The most distinctive feature of this site is an arginine on a helix, a positive charge beside small and greasy helical neighbours. The target is an ABM domain-containing protein from the Terrabacteria group, and the binder is an antibody Fv. Every structure here is modelled, and every binding outcome is a prediction made by scoring those modelled interfaces, not a measurement.

Target sequence: MQNGLTVELVTFKLNEGADEAAFLQAADAVMADTRQLPGYVRRELLKGDDGQWIDVVHWRSRADALAAAELFNTLPSAQAFGSFLDFTSLTMLHPVQALVWDN

Starting design, heavy then light chain: VH: EVQLVESGGGLVQPGGSLRLSCAASGFTLFAYQMNWVRQAPGKGLEWVGFINSKLFNYTTEYSTSVKGRFTISRDNSKNTLYLQMNSLRAEDTAVYYCARILLSFEIDFWGQGTLVTVSS VL: DIQMTQSPSSLSASVGDRVTITCRASSSIYQVHWYQQKPGKAPKLLIYDTSNLQSGVPSRFSGSGSGTDYTLTISSLQPEDFATYYCQQGTNFGTTFGQGTKLEIK

A model of the two together, with the target as the first chain:
């Protein structure tokens, strides 16, 4: 009846010339707001190869992820975070956990 | 409770202009990417363009068939989306839908559509 | 631009039949969405992210696929299922629809 967590998976590069330290400060600032959102479970911001970043957010449900996405549009912290992103490089998926292995 | 209502369709001559409106209720328009999709009589669905949410600075994209002639805009105080259509051609004749886009670019709500007829 | 090609363009089937509609992308994509449109009505979302049923959609509808090849299946056709079906994909650069598949019930 209930599904596993909804995983928000966003990949992107930063705008050319972006200050990585400033980007990380903006990412940290949005965390304070994100952790208070209904259904938030966990977030990881990953630095990959070739300037790729991966933002992974676990939500209790797809409905919670959708509600959060709407609220981000009213959050100055989220807009500041988004200003670093090269939108043309952005991909976004919302898969649901099918199986989970812990330790 | 989510509703999208298009208006402003009608008969217009080639080369003319028309502005369509899409009144949104039950949700905050600026928080979503919004699309215009059209359907010529008896034909399939054709994407026209989108305007992004506030988070992505309201950027716009257009299909090549309308780029340079059509402009998507919004009035957030009226929760209303617009499609300005200029230099209209016969092939622009269609029912025009506004559409709300969700997290994976799926359209979860469509308006009822408004008919635009471009004819001499 | 990615092109989405549906097959068949039209088909006739009987109540209770299993119906499969396919959608092929011109290059690899992440997922497709499926819509049902009845005459004179706006389209309605059936399946999002390839295989997830939209709320209120009967469980006889299902979707599958990956890469370039995707399918919509109706496991036991009902009279209310005659309609035109569209596949769709979207990106931050725009949206593409398949040309549609008209399903007529014998």
């Amino acid at each position: 009846m209930q599904n596993g967590l909804t995983v928000e998976l966003v990949t992107f590069k930063l705008n050319e010339g972006a200050d990585e330290a400033a980007f990380l400060q903006a990412a940290d600032a949005v965390m304070a707001d994100t952790r208070q959102l209904p259904g938030y479970v966990r977030r990881e911001l990953l630095k990959g190869d070739d300037g790729q970043w991966i933002d992974v957010v676990h939500w209790r449900s797809r409905a919670d992820a959708l509600a959060a996405a709407e609220l981000f549009n009213t959050l100055p912290s989220a807009q500041a975070f988004g200003s670093f992103l090269d939108f043309t490089s952005l991909t976004m998926l919302h898969p649901v956990q099918a199986l989970v292995w812990d330790n | 409770e989510v509703q999208l209502v298009e208006s402003g369709g009608g008969l217009v001559q080639p080369g003319g202009s028309l502005r369509l409106s899409c009144a949104a209720s039950g949700f905050t328009l600026f928080a979503y990417q919004m699309n215009w999709v059209r359907q010529a009589p008896g034909k399939g669905l054709e994407w026209v363009g989108f305007i992004n949410s506030k988070l992505f600075n309201y950027t716009t994209e257009y299909s090549t068939s309308v780029k340079g002639r059509f402009t998507i805009s919004r009035d957030n105080s009226k929760n209303t989306l617009y499609l300005q259509m200029n230099s209209l051609r016969a092939e622009d004749t269609a029912v025009y839908y506004c559409a709300r886009i969700l997290l994976s670019f799926e359209i979860d709500f469509w308006g009822q559509g408004t008919l635009v007829t471009v004819s001499s | 631009d990615i092109q989405m090609t549906q097959s068949p363009s039209s088909l006739s089937a009987s109540v209770g039949d299993r119906v499969t509609i396919t959608c092929r992308a011109s290059s690899s994509i992440y997922q497709v969405h499926w819509y049902q449109q009845k005459p004179g009505k706006a389209p309605k979302l059936l399946i999002y992210d390839t295989s997830n049923l939209q709320s209120g959609v009967p469980s006889r509808f299902s979707g599958s696929g990956s890469g370039t090849d995707y399918t919509l299946t109706i496991s036991s056709l009902q009279p209310e299922d005659f309609a035109t079906y569209y596949c769709q994909q979207g990106t931050n650069f725009g949206t593409t629809f398949g040309q549609g598949t008209k399903l007529e019930i014998k």

Numbering is sequential along each chain. Binder residues are always labelled heavy or light; unlabelled residues belong to the target. The arginine is R62, which forms a salt bridge with heavy E106 in the starting model. Nearby, heavy L102 and L103 pack on L66, and L103 also reaches A65 and H94. Further along, heavy CDR-H1 and CDR-H2 gather around N73, while heavy F56 covers F87 and L90. The light chain adds Y30 on L93, Y48 on R62, and N92 and F93 near F87 and T88.

## Heavy K54->S with heavy L103->K

In CDR-H2, K54 makes a hydrogen bond to N73 through its own backbone. In CDR-H3, L103 packs on A65, L66 and H94. With both mutations, predicted affinity is far lower, and the starting design remains the current lead. The model finds no dependable placement for either new side chain. A likely factor is the charge that lysine brings to a largely apolar patch, though the pair cannot be separated.

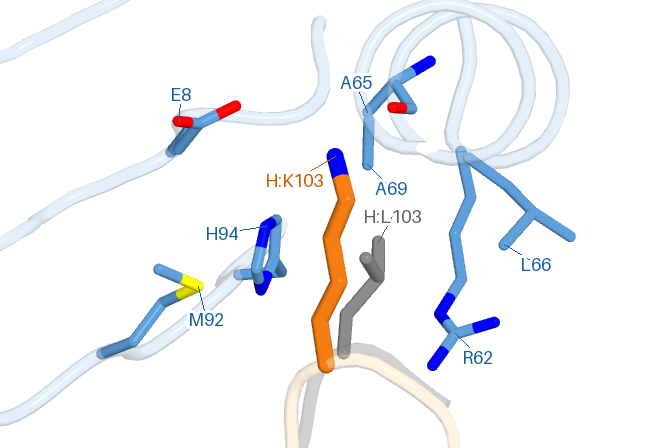
Heavy L103->K, new side chain orange and old one gray, laid onto the earlier pose beside target residues in blue, including R62, L66 and H94. Each close-up shows one of several predicted models, with close polar atoms joined by dashes; the text goes by what most predictions agree on, which may be fewer bonds.

## Heavy S53->N with heavy N57->R

Both positions lie in CDR-H2. S53 hydrogen-bonds to N73, whereas N57 has no steady contact with the target. This variant ranks higher and becomes the current lead. N53 now packs on N73, and R57 packs on S83 and F87; elsewhere, heavy L103 gains R62 while light N92 stops packing on F87. The longer arginine probably helps by reaching surface that N57 leaves empty, but S53->N may contribute too.

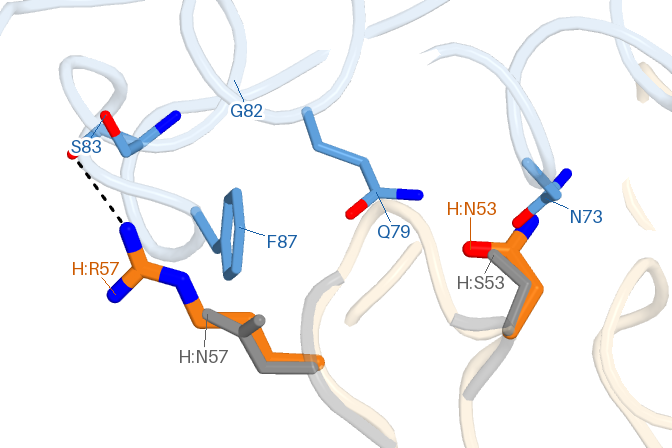
Heavy N57->R and S53->N, with N73, S83 and F87 among the target residues drawn.

## Heavy R57->W with heavy L103->K

R57 packs on S83 and F87, and L103 on R62, A65, L66 and H94. Together the two mutations are predicted to be severely damaging, so the current lead stands. Neither W57 nor K103 has a pose the model can be sure of. Lysine's charge again suits the apolar part of this patch poorly, but the effect of tryptophan remains unresolved.

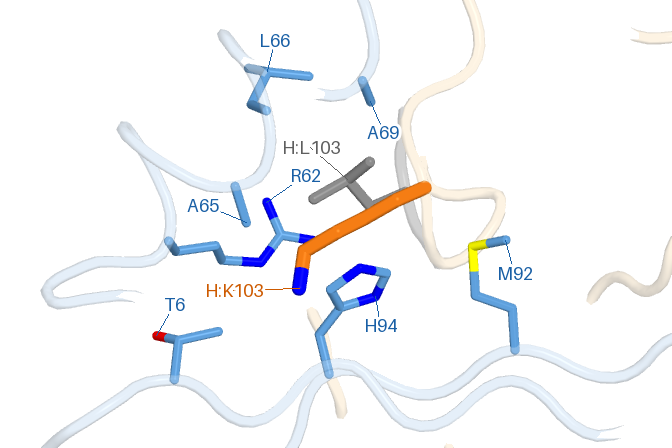
Heavy L103->K laid onto the earlier pose, with R62, A65, L66 and H94 among the target residues drawn.

## Heavy K54->L with heavy E106->D

K54 packs on N73 as well as bonding to it through its backbone, and E106 holds the salt bridge with R62. The variant ranks far lower and is not carried forward. Both replacements lack a reliable modelled position. Aspartate keeps the negative charge but is shorter, so it may reach R62 less well; leucine's share of the loss is unknown.

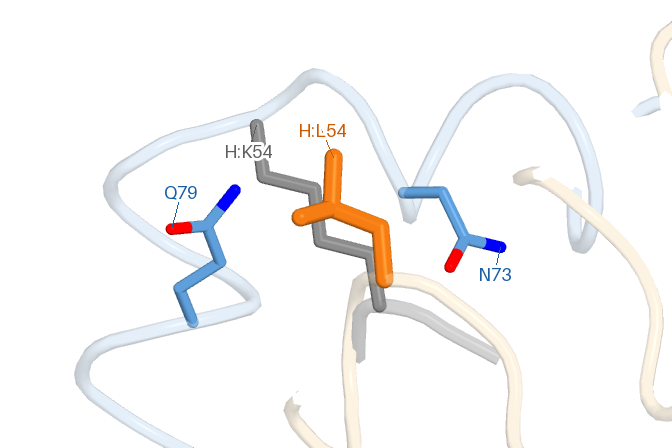
Heavy K54->L, drawn with N73 and Q79 of the target.

## Heavy E106->W with light Y30->F

Here E106 again pairs with R62, while light Y30, in CDR-L1, packs on L93. The modelled interaction gets far weaker, leaving the current lead in place. W106 packs on L66 instead, and F30 keeps the contact with L93. Several CDR-H1 and CDR-H2 contacts with N73 also disappear. Tryptophan cannot replace glutamate's charge opposite R62, which is a plausible cause, although the light-chain mutation is present as well.

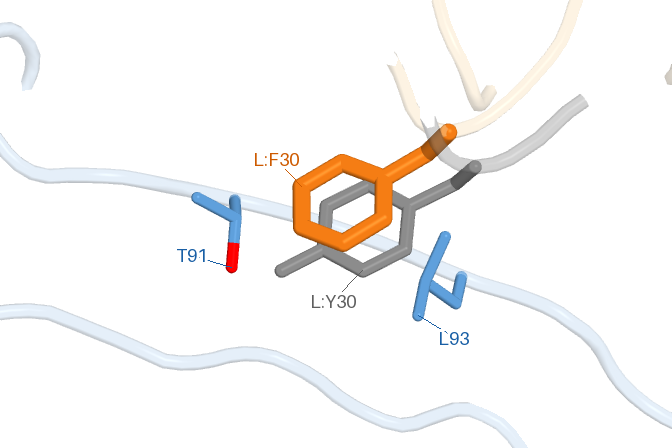
Light Y30->F, drawn with T91 and L93 of the target.

## Heavy R57->H with light N92->L

R57 packs on S83 and F87; light N92, in CDR-L3, uses its side chain to hydrogen-bond to the backbone of F87. Predicted affinity drops sharply, and the current lead is kept. No trustworthy pose emerges for H57 or L92. Leucine cannot make the side-chain hydrogen bond and histidine is shorter than arginine, but nothing here shows which matters more.

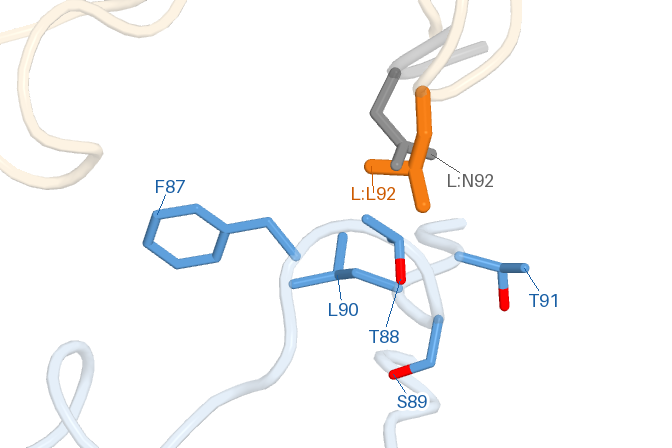
Light N92->L laid onto the earlier pose, with F87, T88 and L90 among the target residues drawn.

## Light N52->S with light F93->R

N52, in CDR-L2, has no steady partner on the target, while F93, in CDR-L3, packs on T88. The pair is predicted to be tolerated, with affinity essentially unchanged, and the current lead stays as it is. S52 still touches nothing consistently, and R93 only grazes T88. The contact with T88 may therefore contribute little.

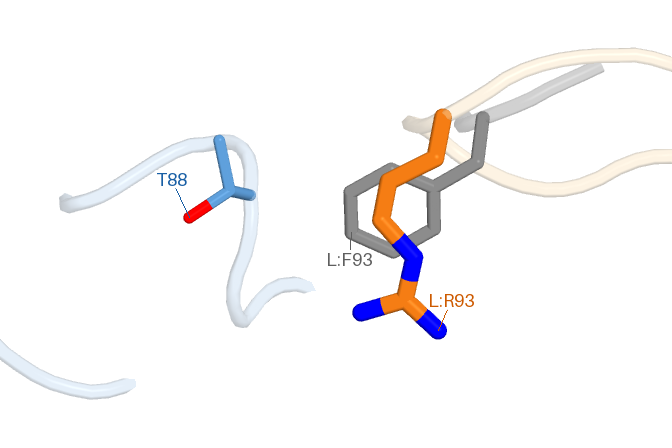
Light F93->R, drawn with T88 of the target.

## Heavy F56->I with heavy L103->S

F56, in CDR-H2, packs on F87 and L90, and L103 packs on R62, A65, L66 and H94. This variant is predicted to be strongly harmful and is set aside. The model places neither I56 nor S103 with confidence. Isoleucine lacks an aromatic ring and serine is small and polar, so either change could weaken the hydrophobic packing.

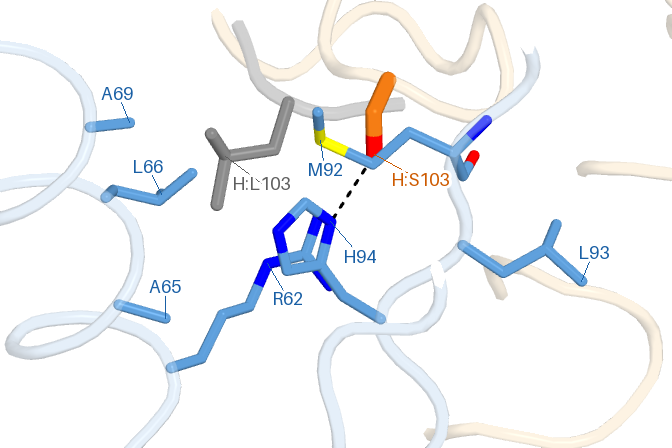
Heavy L103->S, with R62, A65, L66 and H94 among the target residues drawn.

## Heavy F56->N

This mutation tests F56, with its packing on F87 and L90, by itself. Predicted affinity is far lower, so the current lead keeps phenylalanine. N56 still packs on F87 but no longer on L90. The smaller, polar side chain probably makes a poorer partner for these hydrophobic residues.

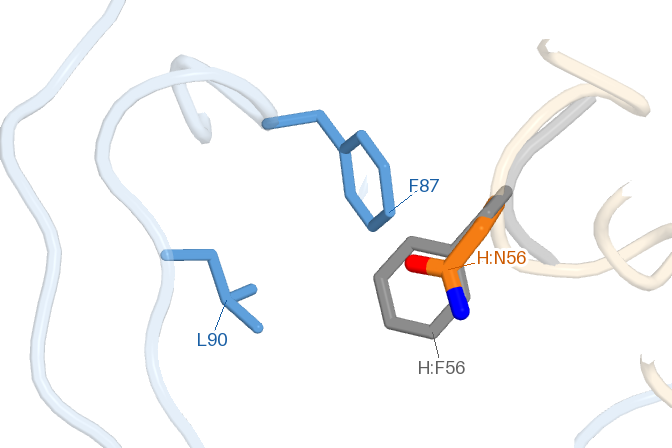
Heavy F56->N, drawn with F87 and L90 of the target.

## Heavy S104->N with light N92->F

S104, in CDR-H3, comes only marginally close to R62 and H94, while light N92 hydrogen-bonds to the backbone of F87. Together these mutations are predicted to be advantageous, and the variant becomes the current lead. N104 hydrogen-bonds to H94, including its backbone, and F92 gives up the old hydrogen bond to pack on L90. Heavy L103 also gains a backbone hydrogen bond to H94, though it no longer packs on R62. New polar contacts on one side and aromatic packing on the other are both plausible reasons; their shares are unknown.

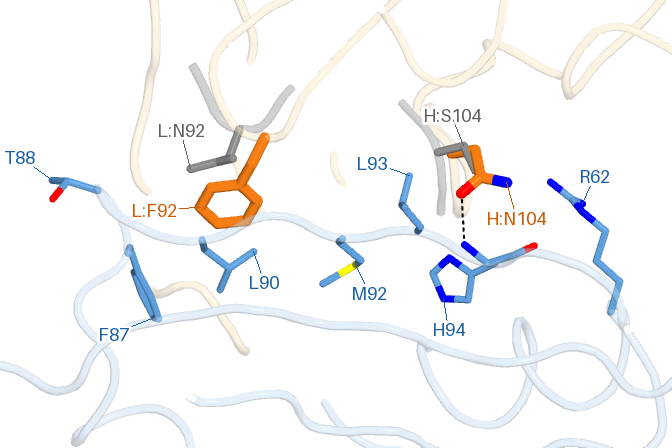
Heavy S104->N and light N92->F, with F87, L90 and H94 among the target residues drawn.

## Heavy N104->D with light F93->G

N104 now bonds to H94, and light F93 packs on T88. The outcome is neutral: the variant ranks level with the current lead, which is retained. D104 forms a salt bridge with R62 and keeps a hydrogen bond to H94, whereas G93 has no steady contact. Heavy L103 regains R62 but loses its backbone bond to H94, and F56 loses M92. Gains and losses may roughly cancel.

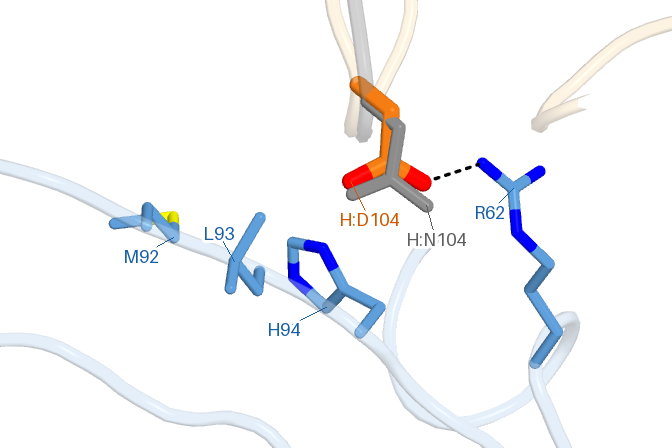
Heavy N104->D, with R62 and H94 among the target residues drawn.

## Heavy R57->F with light D49->E

In the current lead, R57 packs on F87, and light D49, in CDR-L2, forms a salt bridge with R62. Changing both is predicted to be highly damaging, and neither mutation is kept. Yet F57 packs on Q79, S83 and F87, and E49 preserves the salt bridge. Hydrogen bonds from heavy L103 and N104 to the backbone or side chain of H94 are reduced, but the contacts do not clearly explain so large a loss.

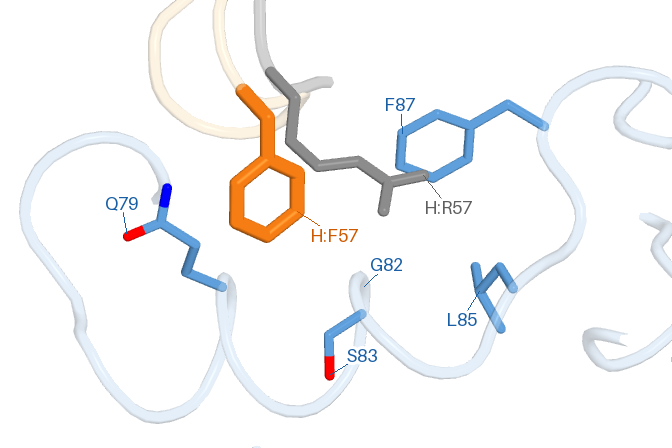
Heavy R57->F, with Q79, S83 and F87 among the target residues drawn.

## Heavy T28->R

T28, in CDR-H1, has no steady contact with the target. Its mutation is predicted to be harmless, giving no real change, and the current lead remains T28. R28 only just reaches E70 and T74. Opposite charge alone, without a firm contact to E70, apparently adds little.

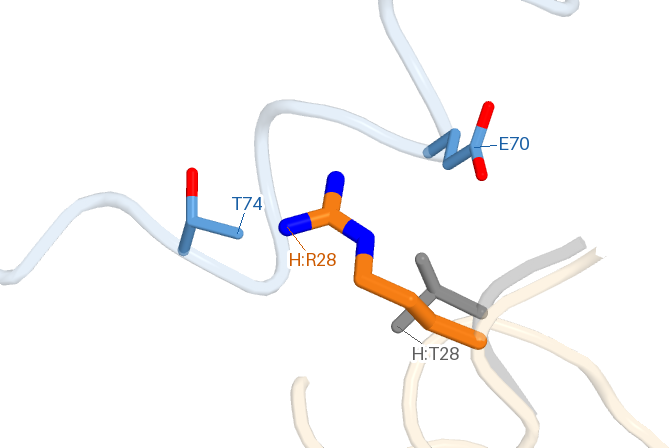
Heavy T28->R, drawn with E70 and T74 of the target.

## Heavy E106->S

This variant changes only E106, the salt-bridge partner of R62. It ranks far lower, and glutamate stays in the current lead. S106 has no well-defined modelled pose. Serine carries no charge to pair with R62, which probably accounts for much of the loss.

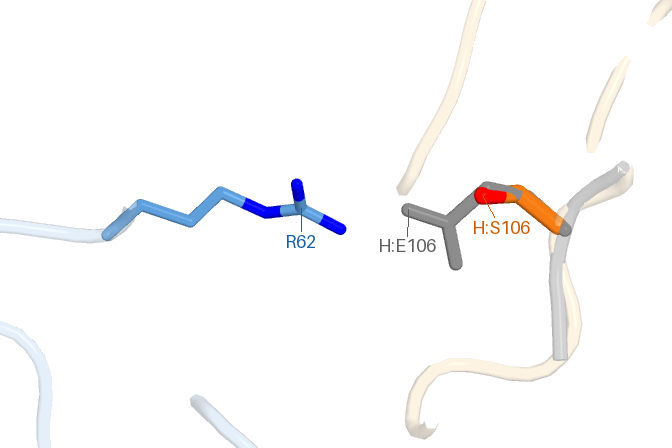
Heavy E106->S laid onto the earlier pose, drawn with R62 of the target.

## Heavy R57->K with heavy L103->W

R57 packs on F87; L103 packs on A65, L66 and H94 and bonds to H94 through its backbone. The modelled interaction becomes much weaker, and the current lead is unchanged. Both new residues are left without a convincing position. Tryptophan is much bulkier than leucine and may not fit the patch, but lysine at position 57 could also be responsible.

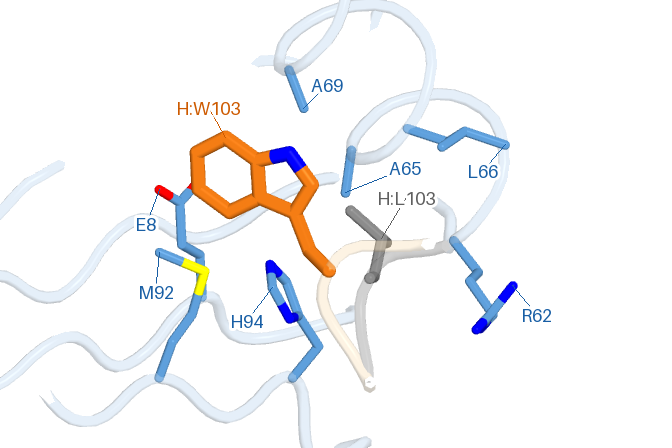
Heavy L103->W laid onto the earlier pose, with A65, L66 and H94 among the target residues drawn.

## Heavy I107->F

I107 sits in CDR-H3 without a steady target contact. Mutated alone, it is predicted to be helpful, and the variant becomes the current lead. F107 does not touch the target steadily either; the only gain noted is heavy L55 packing on N73. The benefit may be indirect, but the contacts do not establish how.

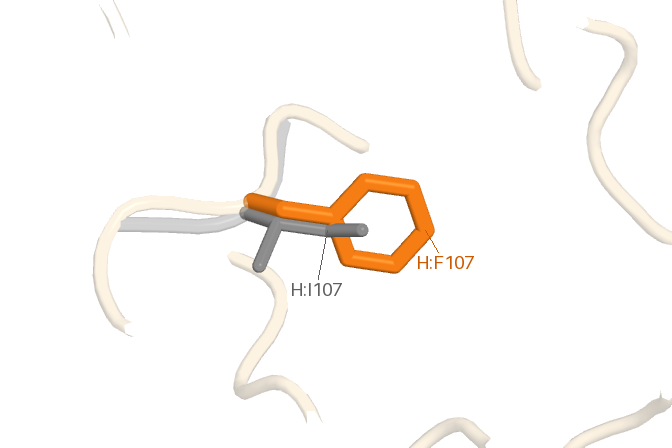
Heavy I107->F, with no target residue close enough to be drawn.

## Light Q31->N

Q31, in CDR-L1, makes only a fleeting approach to L93. The mutation leaves predicted affinity about where it was, so the current lead keeps Q31. N31 has no steady contact, while small packing gains appear at heavy L55 and light Y30. Losing so slight a contact probably costs little.

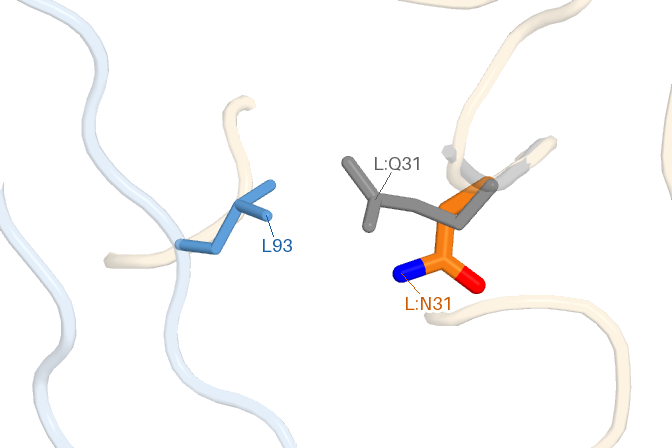
Light Q31->N, drawn with L93 of the target.

## What this target favors

The best design overall is the variant carrying heavy I107->F on top of the earlier accepted mutations: heavy S53->N, N57->R and S104->N, and light N92->F. Its predicted affinity is far higher than that of the starting design.

Final design, heavy then light chain: VH: EVQLVESGGGLVQPGGSLRLSCAASGFTLFAYQMNWVRQAPGKGLEWVGFINNKLFRYTTEYSTSVKGRFTISRDNSKNTLYLQMNSLRAEDTAVYYCARILLNFEFDFWGQGTLVTVSS VL: DIQMTQSPSSLSASVGDRVTITCRASSSIYQVHWYQQKPGKAPKLLIYDTSNLQSGVPSRFSGSGSGTDYTLTISSLQPEDFATYYCQQGTFFGTTFGQGTKLEIK

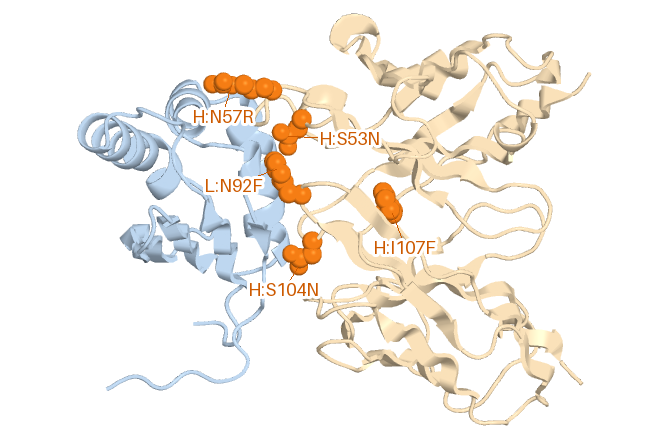
The whole final complex, target pale blue and binder pale orange, with the side chains that differ from the start as orange spheres.

The predictions favor a negative charge opposite R62. Heavy E106 is the clearest case, since serine alone brings a large loss; aspartate and tryptophan also fare badly, but in company with other mutations. Heavy F56 should stay aromatic beside F87: asparagine alone is strongly unfavorable, and isoleucine fails within a pair.

Leucine at heavy 103 looks well suited to A65, L66 and H94. Lysine, serine and tryptophan all accompany large losses there, though never alone. Heavy R57 deserves similar caution: it arrives in a favorable pair, and pairs replacing it with tryptophan, histidine, phenylalanine or lysine all rank far lower. Near N73, the backbone contacts of CDR-H2 appear worth preserving, but the paired changes at K54 do not prove it.

At H94, a polar side chain at heavy 104 seems suitable, with asparagine and aspartate ranking alike in the contexts tried. An aromatic residue at light 92 can pack on F87 and L90, although its benefit is not isolated from that of N104. Light F93 appears more permissive, and single mutations at heavy T28 and light Q31 change little. Finally, heavy F107 is a reminder that a residue without target contact can still improve the prediction.